The target is a Deinococcus protein containing a lysozyme inhibitor LprI-like N-terminal domain: MQRMLRNFTAAVLVAAGMTAGGTAQAQNNCNTPGNSFEDVYCLSKVFVKADDDLNVAYQKLLKRLSPRAQATLRRTQRAWVSARNTDCTATDSKMGDIIYIGCAVDRTTARTNFLNDRYRECISSGCQPAKLNE

The starting binder is a nanobody: QVQLQESGGGLVEAGGSLRLSCLGSGLTISYIDMGWFRQAPGKEREFVASISNSGGSTNYADSVKGRFTISRDNAKNTVYLQMSSLKPEDTAVYYCAGLTPGIQLVWGQGTQVTVSS

Predicted complex (target, then binder):
Amino acid sequence: MQRMLRNFTAAVLVAAGMTAGGTAQAQNNCNTPGNSFEDVYCLSKVFVKADDDLNVAYQKLLKRLSPRAQATLRRTQRAWVSARNTDCTATDSKMGDIIYIGCAVDRTTARTNFLNDRYRECISSGCQPAKLNE
Amino acid sequence: QVQLQESGGGLVEAGGSLRLSCLGSGLTISYIDMGWFRQAPGKEREFVASISNSGGSTNYADSVKGRFTISRDNAKNTVYLQMSSLKPEDTAVYYCAGLTPGIQLVWGQGTQVTVSS
């Protein structure tokens, strides 16, 4: 379900494999003076981190949900991943498959914030299963 | 869908030379800047060299300056990395990369270079 962007991310992960425990302050520090290749490679690592954070937020929320609410979230998360893929990629006859990394980072960060909001509800006033349909 | 194909890797003795090629099989490279990265086992992938779409501007990592030369032949849709004075620390999988309009790197599958002492 997340395989296309995860598979692309996995190819980037072969390059990025040192960032266990990476910090949020490393995100968007891709304006280092240098060449465009290093800058774009840096952005790819920002996406890998954002995708990892999303998966952490997702699993953390799942653990707080009833089995019925879990089923809802699994379904809507799969749909969301598919939408991210459709919205943040294109196919070009000359360039092949293109991934718009900024699009992917922005969408992933927004979804992580959504999941964290649902989690904070679960640990305070109570989970809001109706909101999981988004 | 294969977009970039590297070739020319292999085993070479220290002090030797090797020429890598990157063919744009599903990608027209004359529109884009091209480059090479490498990744040694257990290390992060690192920049090696880049060349502008016209061939007029090149960049090199400090570790390879004076030893490696990047070039391109747009008529053959191919980028080259001429490696000379090879050292064991140059042992890595070498990846060709294209910088696309979407601000994304397109990668090849890699070619192994092993430098024996």
């Amino acid at each position: 379900m997340q395989r296309m962007l995860r598979n692309f991310t996995a190819a980037v992960l072969v390059a990025a494999g040192m960032t266990a425990g990476g910090t949020a302050q490393a995100q968007n520090n891709c304006n280092t003076p240098g060449n465009s290749f290093e800058d774009v490679y840096c952005l790819s690592k920002v996406f890998v981190k954002a995708d990892d954070d999303l998966n952490v937020a997702y699993q953390k929320l799942l653990k707080r949900l009833s089995p019925r609410a879990q089923a809802t979230l699994r379904r809507t998360q799969r749909a969301w991943v598919s939408a991210r893929n459709t919205d943040c990629t294109a196919t070009d006859s000359k360039m092949g498959d293109i991934i718009y990394i900024g699009c992917a980072v922005d969408r992933t960060t927004a979804r992580t914030n959504f999941l964290n909001d649902r989690y904070r509800e679960c640990i305070s006033s109570g989970c809001q299963p109706a909101k999981l349909n988004e | 869908q294969v977009q970039l194909q590297e070739s020319g890797g292999g085993l070479v003795e220290a002090g030797g030379s090797l020429r890598l090629s990157c063919l744009g099989s599903g990608l027209t490279i004359s529109y884009i800047d091209m480059g090479w990265f490498r990744q040694a086992p257990g290390k992060e992938r690192e920049f090696v060299a880049s060349i502008s779409n016209s061939g007029g501007s090149t960049n090199y990592a400090d570790s390879v300056k004076g030893r490696f030369t990047i070039s391109r032949d747009n008529a053959k849709n191919t980028v080259y990395l001429q490696m000379s004075s090879l050292k064991p620390e140059d042992t890595a999988v070498y990846y060709c990369a294209g910088l696309t309009p979407g601000i994304q790197l397109v990668w090849g599958q890699g070619t192994q270079v092993t430098v024996s002492s």

Residues are numbered sequentially along each chain, with no antibody numbering scheme. All structures and effects here come from a prediction model, and real binding may differ.

The site has two main parts. A helix carrying the target's Phe37, Val40 and Tyr41 meets the nanobody's framework and its third binding loop, CDR3. The target's stretch from Asp92 to Ile101 meets both CDR1 and CDR3.

## Positions 32 and 103

What happens with valine in place of the binder's Ile32 and threonine in place of Ile103? Predicted affinity rises, and this mutant becomes the working design.

In CDR1, valine keeps isoleucine's contact with the target's Met95. In CDR3, Ile103 rests against the target's Val40, whereas the smaller, more polar threonine only grazes Val40, Ile99 and Ile101. The binder's Tyr31 also gains contact with Met95. Either mutation could account for the improvement.

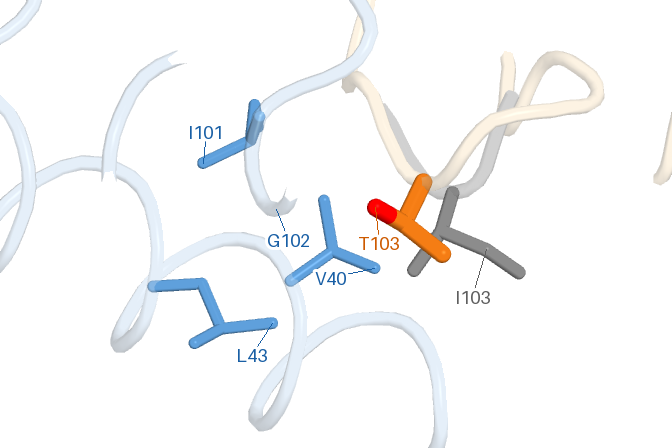
Threonine (orange) in place of Ile103 (gray), with the target's Val40, Leu43, Ile101 and Gly102 in blue. Only one of the repeated predictions is pictured each time, with dashes for its possible hydrogen bonds; the text goes by what most predictions agree on, which may be fewer bonds.

## Position 99

How does arginine fare in place of Leu99 in CDR3? It is expected to hurt, so leucine stays.

Both side chains lie against the target's Ser36, Phe37 and Val40, so the contacts alone do not explain the drop. A charged group may be a less natural match for this largely nonpolar patch.

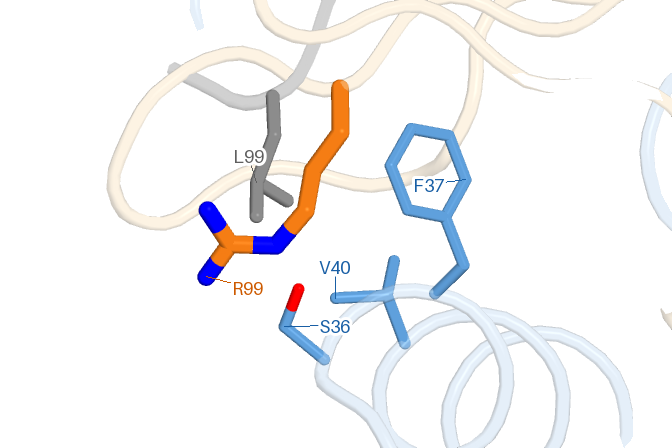
Arginine in place of Leu99, beside the target's Ser36, Phe37 and Val40.

## Positions 29 and 104

What about valine in place of Ile29, with alanine in place of Gln104? The pair is expected to help, and both join the working design.

Position 29 in CDR1 has no lasting target contact either way. In CDR3, glutamine touches the target's Ile98, Ile99 and Ile101 and hydrogen-bonds to the Ile99 backbone. Alanine bonds to Ile99 through its own backbone and nestles against the target's Phe8 and Ile99. A small nonpolar side chain may suit these greasy neighbours, though its effect cannot be separated from the valine's.

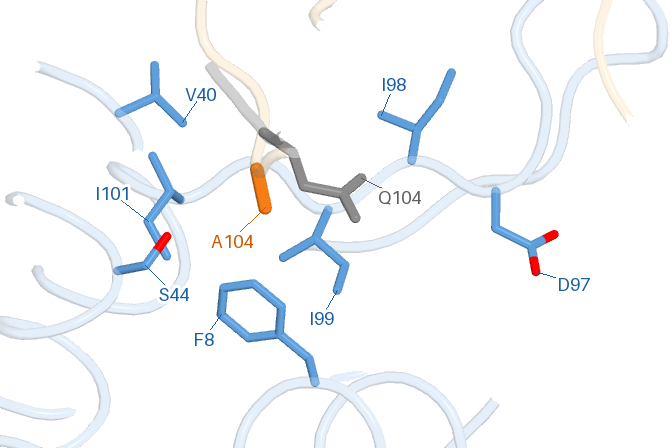
Alanine in place of Gln104, among target residues including Phe8, Ile98, Ile99 and Ile101.

## Position 102

Does aspartate in place of Gly102 make a difference? Predicted affinity holds about level, and the working design keeps glycine.

This CDR3 glycine only brushes the target's Ile99, Tyr100 and Ile101. The mutant forms a backbone-to-backbone hydrogen bond with Ile101, which makes no direct use of the acidic side chain.

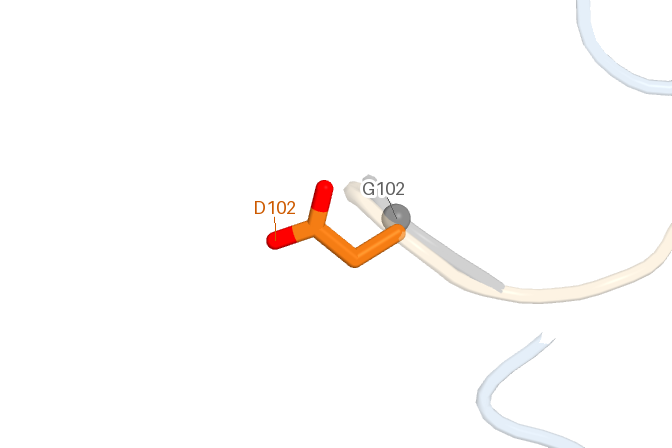
Aspartate in place of Gly102, with no target residue near enough to draw.

## Position 27

What does glycine do in place of Leu27 in CDR1? Predicted affinity falls sharply, and the mutant is set aside.

Leucine leans on the target's Met95, while glycine scarcely reaches Lys94. The binder's neighbouring Thr28 also loses its backbone hydrogen bond to Lys94. The leucine side chain probably both supplies hydrophobic contact and holds the loop in position.

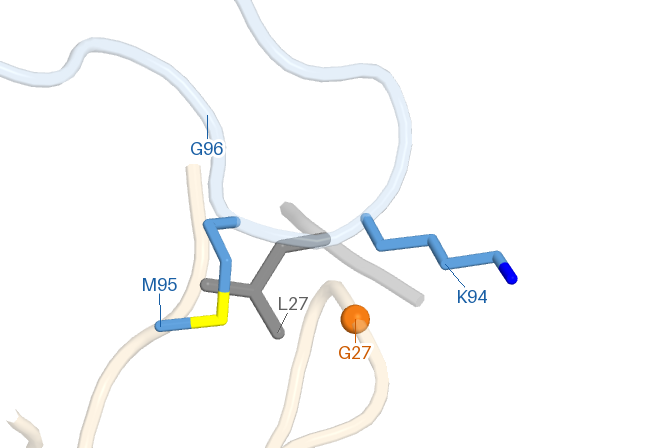
Glycine in place of Leu27, near the target's Lys94, Met95 and Gly96.

## Positions 28 and 35

What follows from arginine in place of Thr28 and asparagine in place of Gly35? Together they are expected to hurt badly, and neither is kept.

In the working design's CDR1, Thr28 touches the target's Lys94 and bonds to its backbone, while Gly35 just reaches the target's Phe37. The mutant cannot be placed reliably on the target, leaving no new contacts to explain the loss.

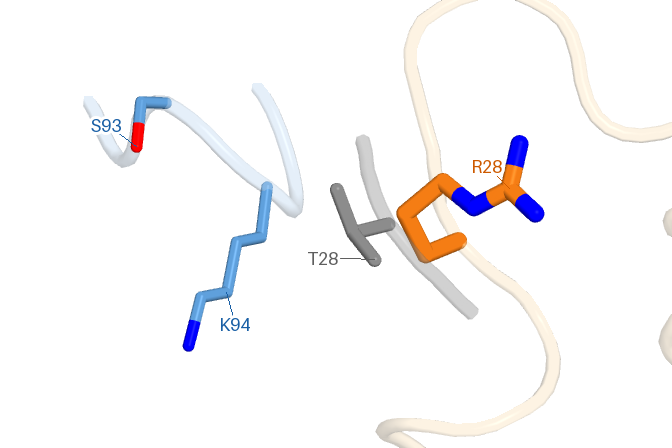
Arginine in place of Thr28, with the target's Ser93 and Lys94.

## Position 27 again

And proline in place of Leu27? Predicted affinity falls steeply, so leucine remains.

Proline contacts the target's Lys94 instead of Met95, and the backbone bond from the binder's Thr28 to Lys94 disappears again. Flexible glycine and rigid proline share these losses, which suggests that leucine's reach to Met95 is what matters.

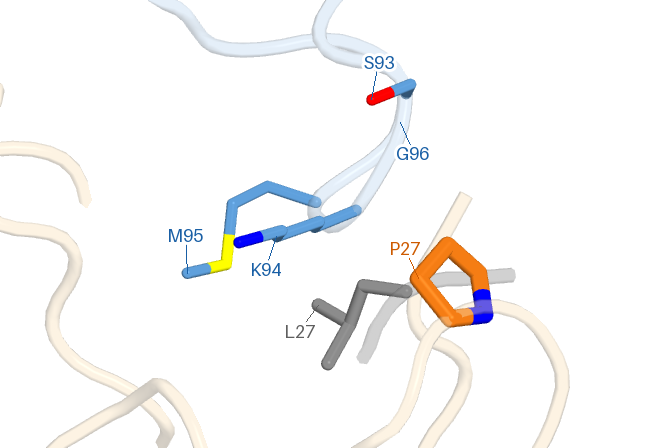
Proline in place of Leu27, alongside the target's Ser93 through Gly96.

## Positions 99 and 104

How does the binder take methionine in place of Leu99 and glutamate in place of Ala104? A large fall in predicted affinity rules the pair out.

Methionine keeps leucine's partners on the target helix. Glutamate bonds to the target's Ile99 backbone and touches Ile99 and Ile101, but lacks alanine's contact with Phe8. In the framework, Gln39 loses hydrogen bonds to the target's Val14 and Ala15, as does Glu44 to Tyr41. A charge among nonpolar residues may be costly, although methionine could contribute too.

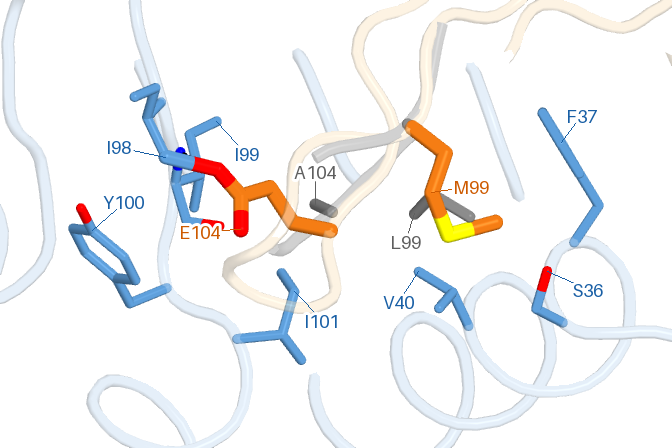
Methionine in place of Leu99 and glutamate in place of Ala104, with target residues including Phe37, Val40, Ile99 and Ile101.

## Position 105

What is the effect of aspartate in place of Leu105? It is expected to hurt greatly, and the working design is unchanged.

This CDR3 leucine sits against the target's Phe37, Val40 and Tyr41. With aspartate, no dependable binding arrangement emerges. Burying a short, charged side chain on that hydrophobic surface would probably strip away its water with little in return.

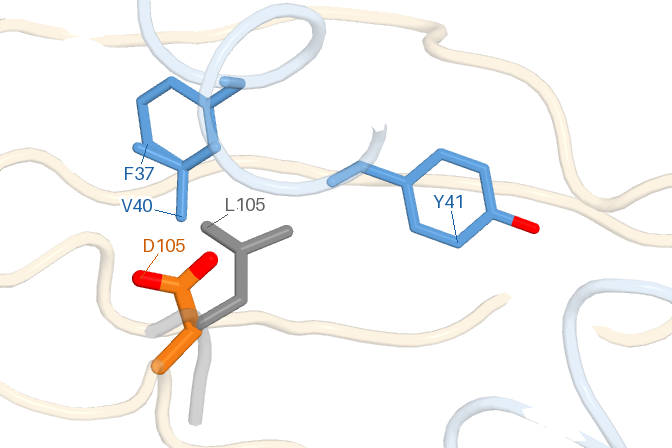
Aspartate in place of Leu105, laid onto the earlier design's pose beside the target's Phe37, Val40 and Tyr41.

## Position 100

What comes of arginine in place of Thr100 in CDR3? Predicted affinity rises, and the working design takes on the mutation.

Like threonine, arginine touches the target's Met95, but it also forms a salt bridge with Asp92. Its long stem and positive tip seem well matched to a nonpolar residue lying near an acid. Elsewhere, the binder's Gln3 and Asn59 gain hydrogen bonds to the target backbone at Met95 and Gly34, respectively.

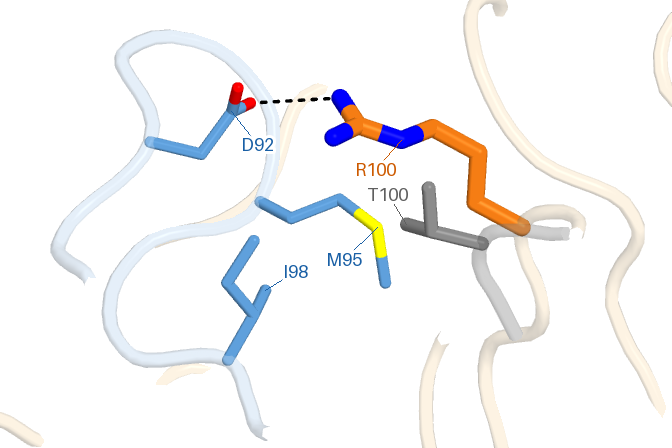
Arginine in place of Thr100, with the target's Asp92, Met95 and Ile98.

## Positions 56 and 99

What if serine goes in place of Gly56, with arginine in place of Leu99? Predicted affinity stays much the same, and neither is carried forward.

Position 56 in CDR2 makes no consistent target contact before or after. Arginine keeps leucine's helix contacts and adds a hydrogen bond to the target's Ser36, while the binder's Arg100 loses its salt bridge. Gain and loss may cancel. Since arginine alone lowers predicted affinity in the earlier mutant, its effect seems to depend on the surrounding sequence.

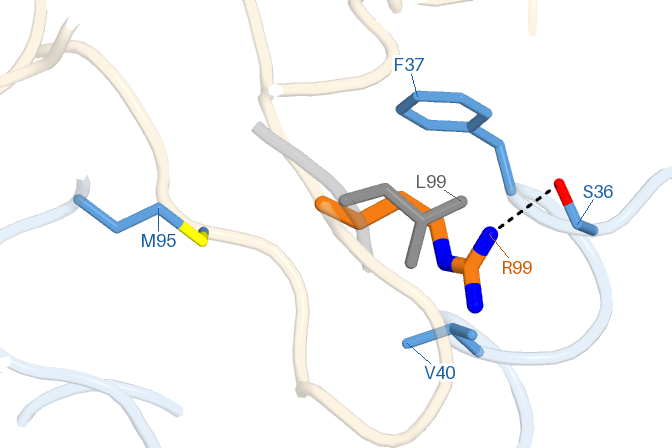
Arginine in place of Leu99, with the target's Ser36, Phe37, Val40 and Met95.

## Positions 99 and 105

How about proline in place of Leu99 and phenylalanine in place of Leu105? Predicted affinity falls a long way, and both leucines stay.

Between them, the leucines cover the target's Ser36, Phe37, Val40 and Tyr41, but where the mutant sits is uncertain. Proline could distort CDR3, or phenylalanine could crowd the helix.

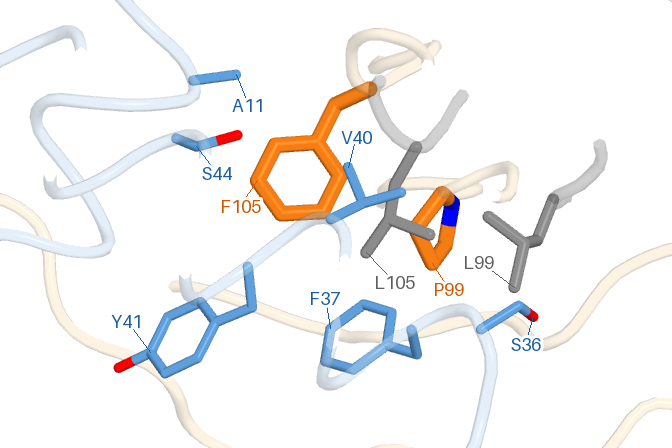
Proline in place of Leu99 and phenylalanine in place of Leu105, with target residues including Phe37, Val40 and Tyr41.

## Positions 26 and 102

Where do threonine in place of Gly26 and phenylalanine in place of Gly102 lead? They are expected to hurt severely, so both are dropped.

In CDR1, threonine, like glycine, only skims the target around Met95 and Gly96. In CDR3, Gly102 by now has a backbone hydrogen bond to the target's Ile101, which phenylalanine trades for glancing contacts. That loss may matter, or either loop may need glycine's flexibility.

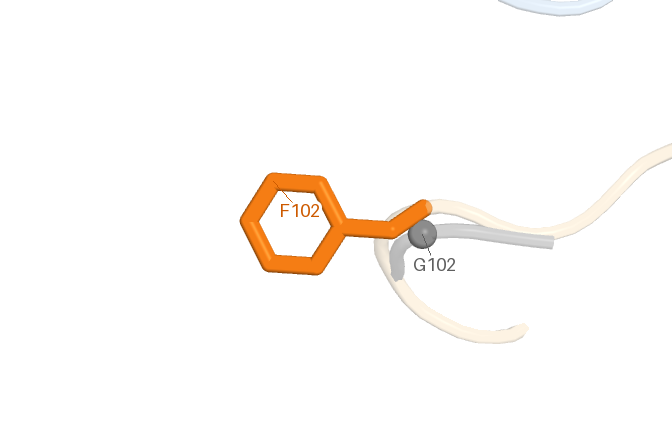
Phenylalanine in place of Gly102, with no target residue close enough to show.

## Positions 31 and 100

What do tryptophan in place of Tyr31 and asparagine in place of Arg100 bring? Predicted affinity falls heavily, and the working design stands.

In CDR1, tryptophan keeps tyrosine's contact with the target's Lys94 and adds Met95. Asparagine still touches Met95 but, being neutral, cannot form the salt bridge to Asp92. That is a plausible cause, though tryptophan's bulk may share the blame.

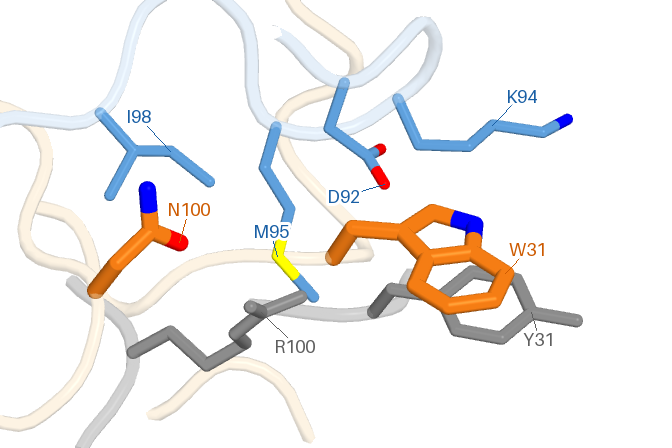
Tryptophan in place of Tyr31 and asparagine in place of Arg100, with the target's Asp92, Lys94, Met95 and Ile98.

## Positions 104 and 105

What results from valine in place of Ala104 and phenylalanine in place of Leu105? This combination is expected to hurt a great deal and is not adopted.

Alanine fits against the target's Phe8 and Ile99, and leucine against the helix. The mutant has no trustworthy placement to compare. Both replacements are nonpolar but larger, so crowding is one possible reason.

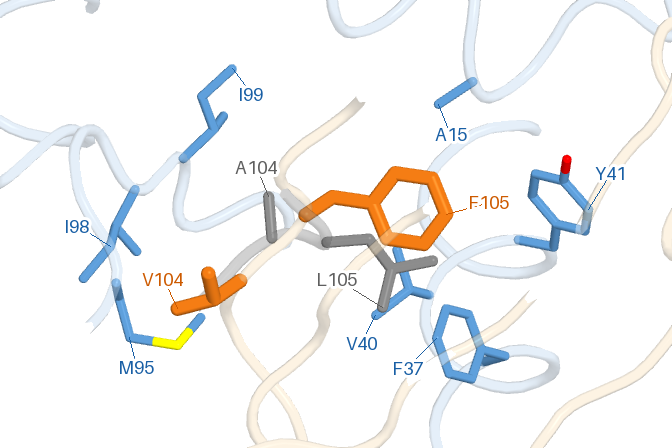
Valine in place of Ala104 and phenylalanine in place of Leu105, with target residues including Phe37, Val40, Tyr41 and Ile99.

## What the predictions favor

The best design carries Val29, Val32, Arg100, Thr103 and Ala104, and its predicted affinity is far above that of the start.

Its sequence is: QVQLQESGGGLVEAGGSLRLSCLGSGLTVSYVDMGWFRQAPGKEREFVASISNSGGSTNYADSVKGRFTISRDNAKNTVYLQMSSLKPEDTAVYYCAGLRPGTALVWGQGTQVTVSS

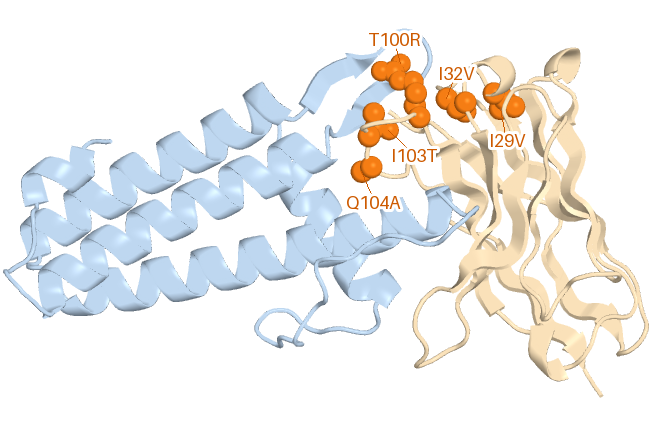
The final complex, with the target in pale blue, the binder in pale orange and the mutated side chains as orange spheres.

Against the target helix, the predictions favor leucines at binder positions 99 and 105, surrounded by the framework aromatics Phe37, Phe47 and Trp107. Around the target's Met95, they favor Leu27, the backbone bond from Thr28 to the target's Lys94, and a long, positive Arg100 that reaches the target's Asp92. Small residues at binder positions 102 and 104 appear to suit backbone bonding to the target's Ile101 and Ile99, although aspartate is tolerated at 102.

The clearest things to avoid are glycine or proline at 27 and aspartate at 105, while arginine at 99 offers no predicted gain. Extra bulk at 102, 104 or 105 also looks risky, but that evidence comes only from paired mutations.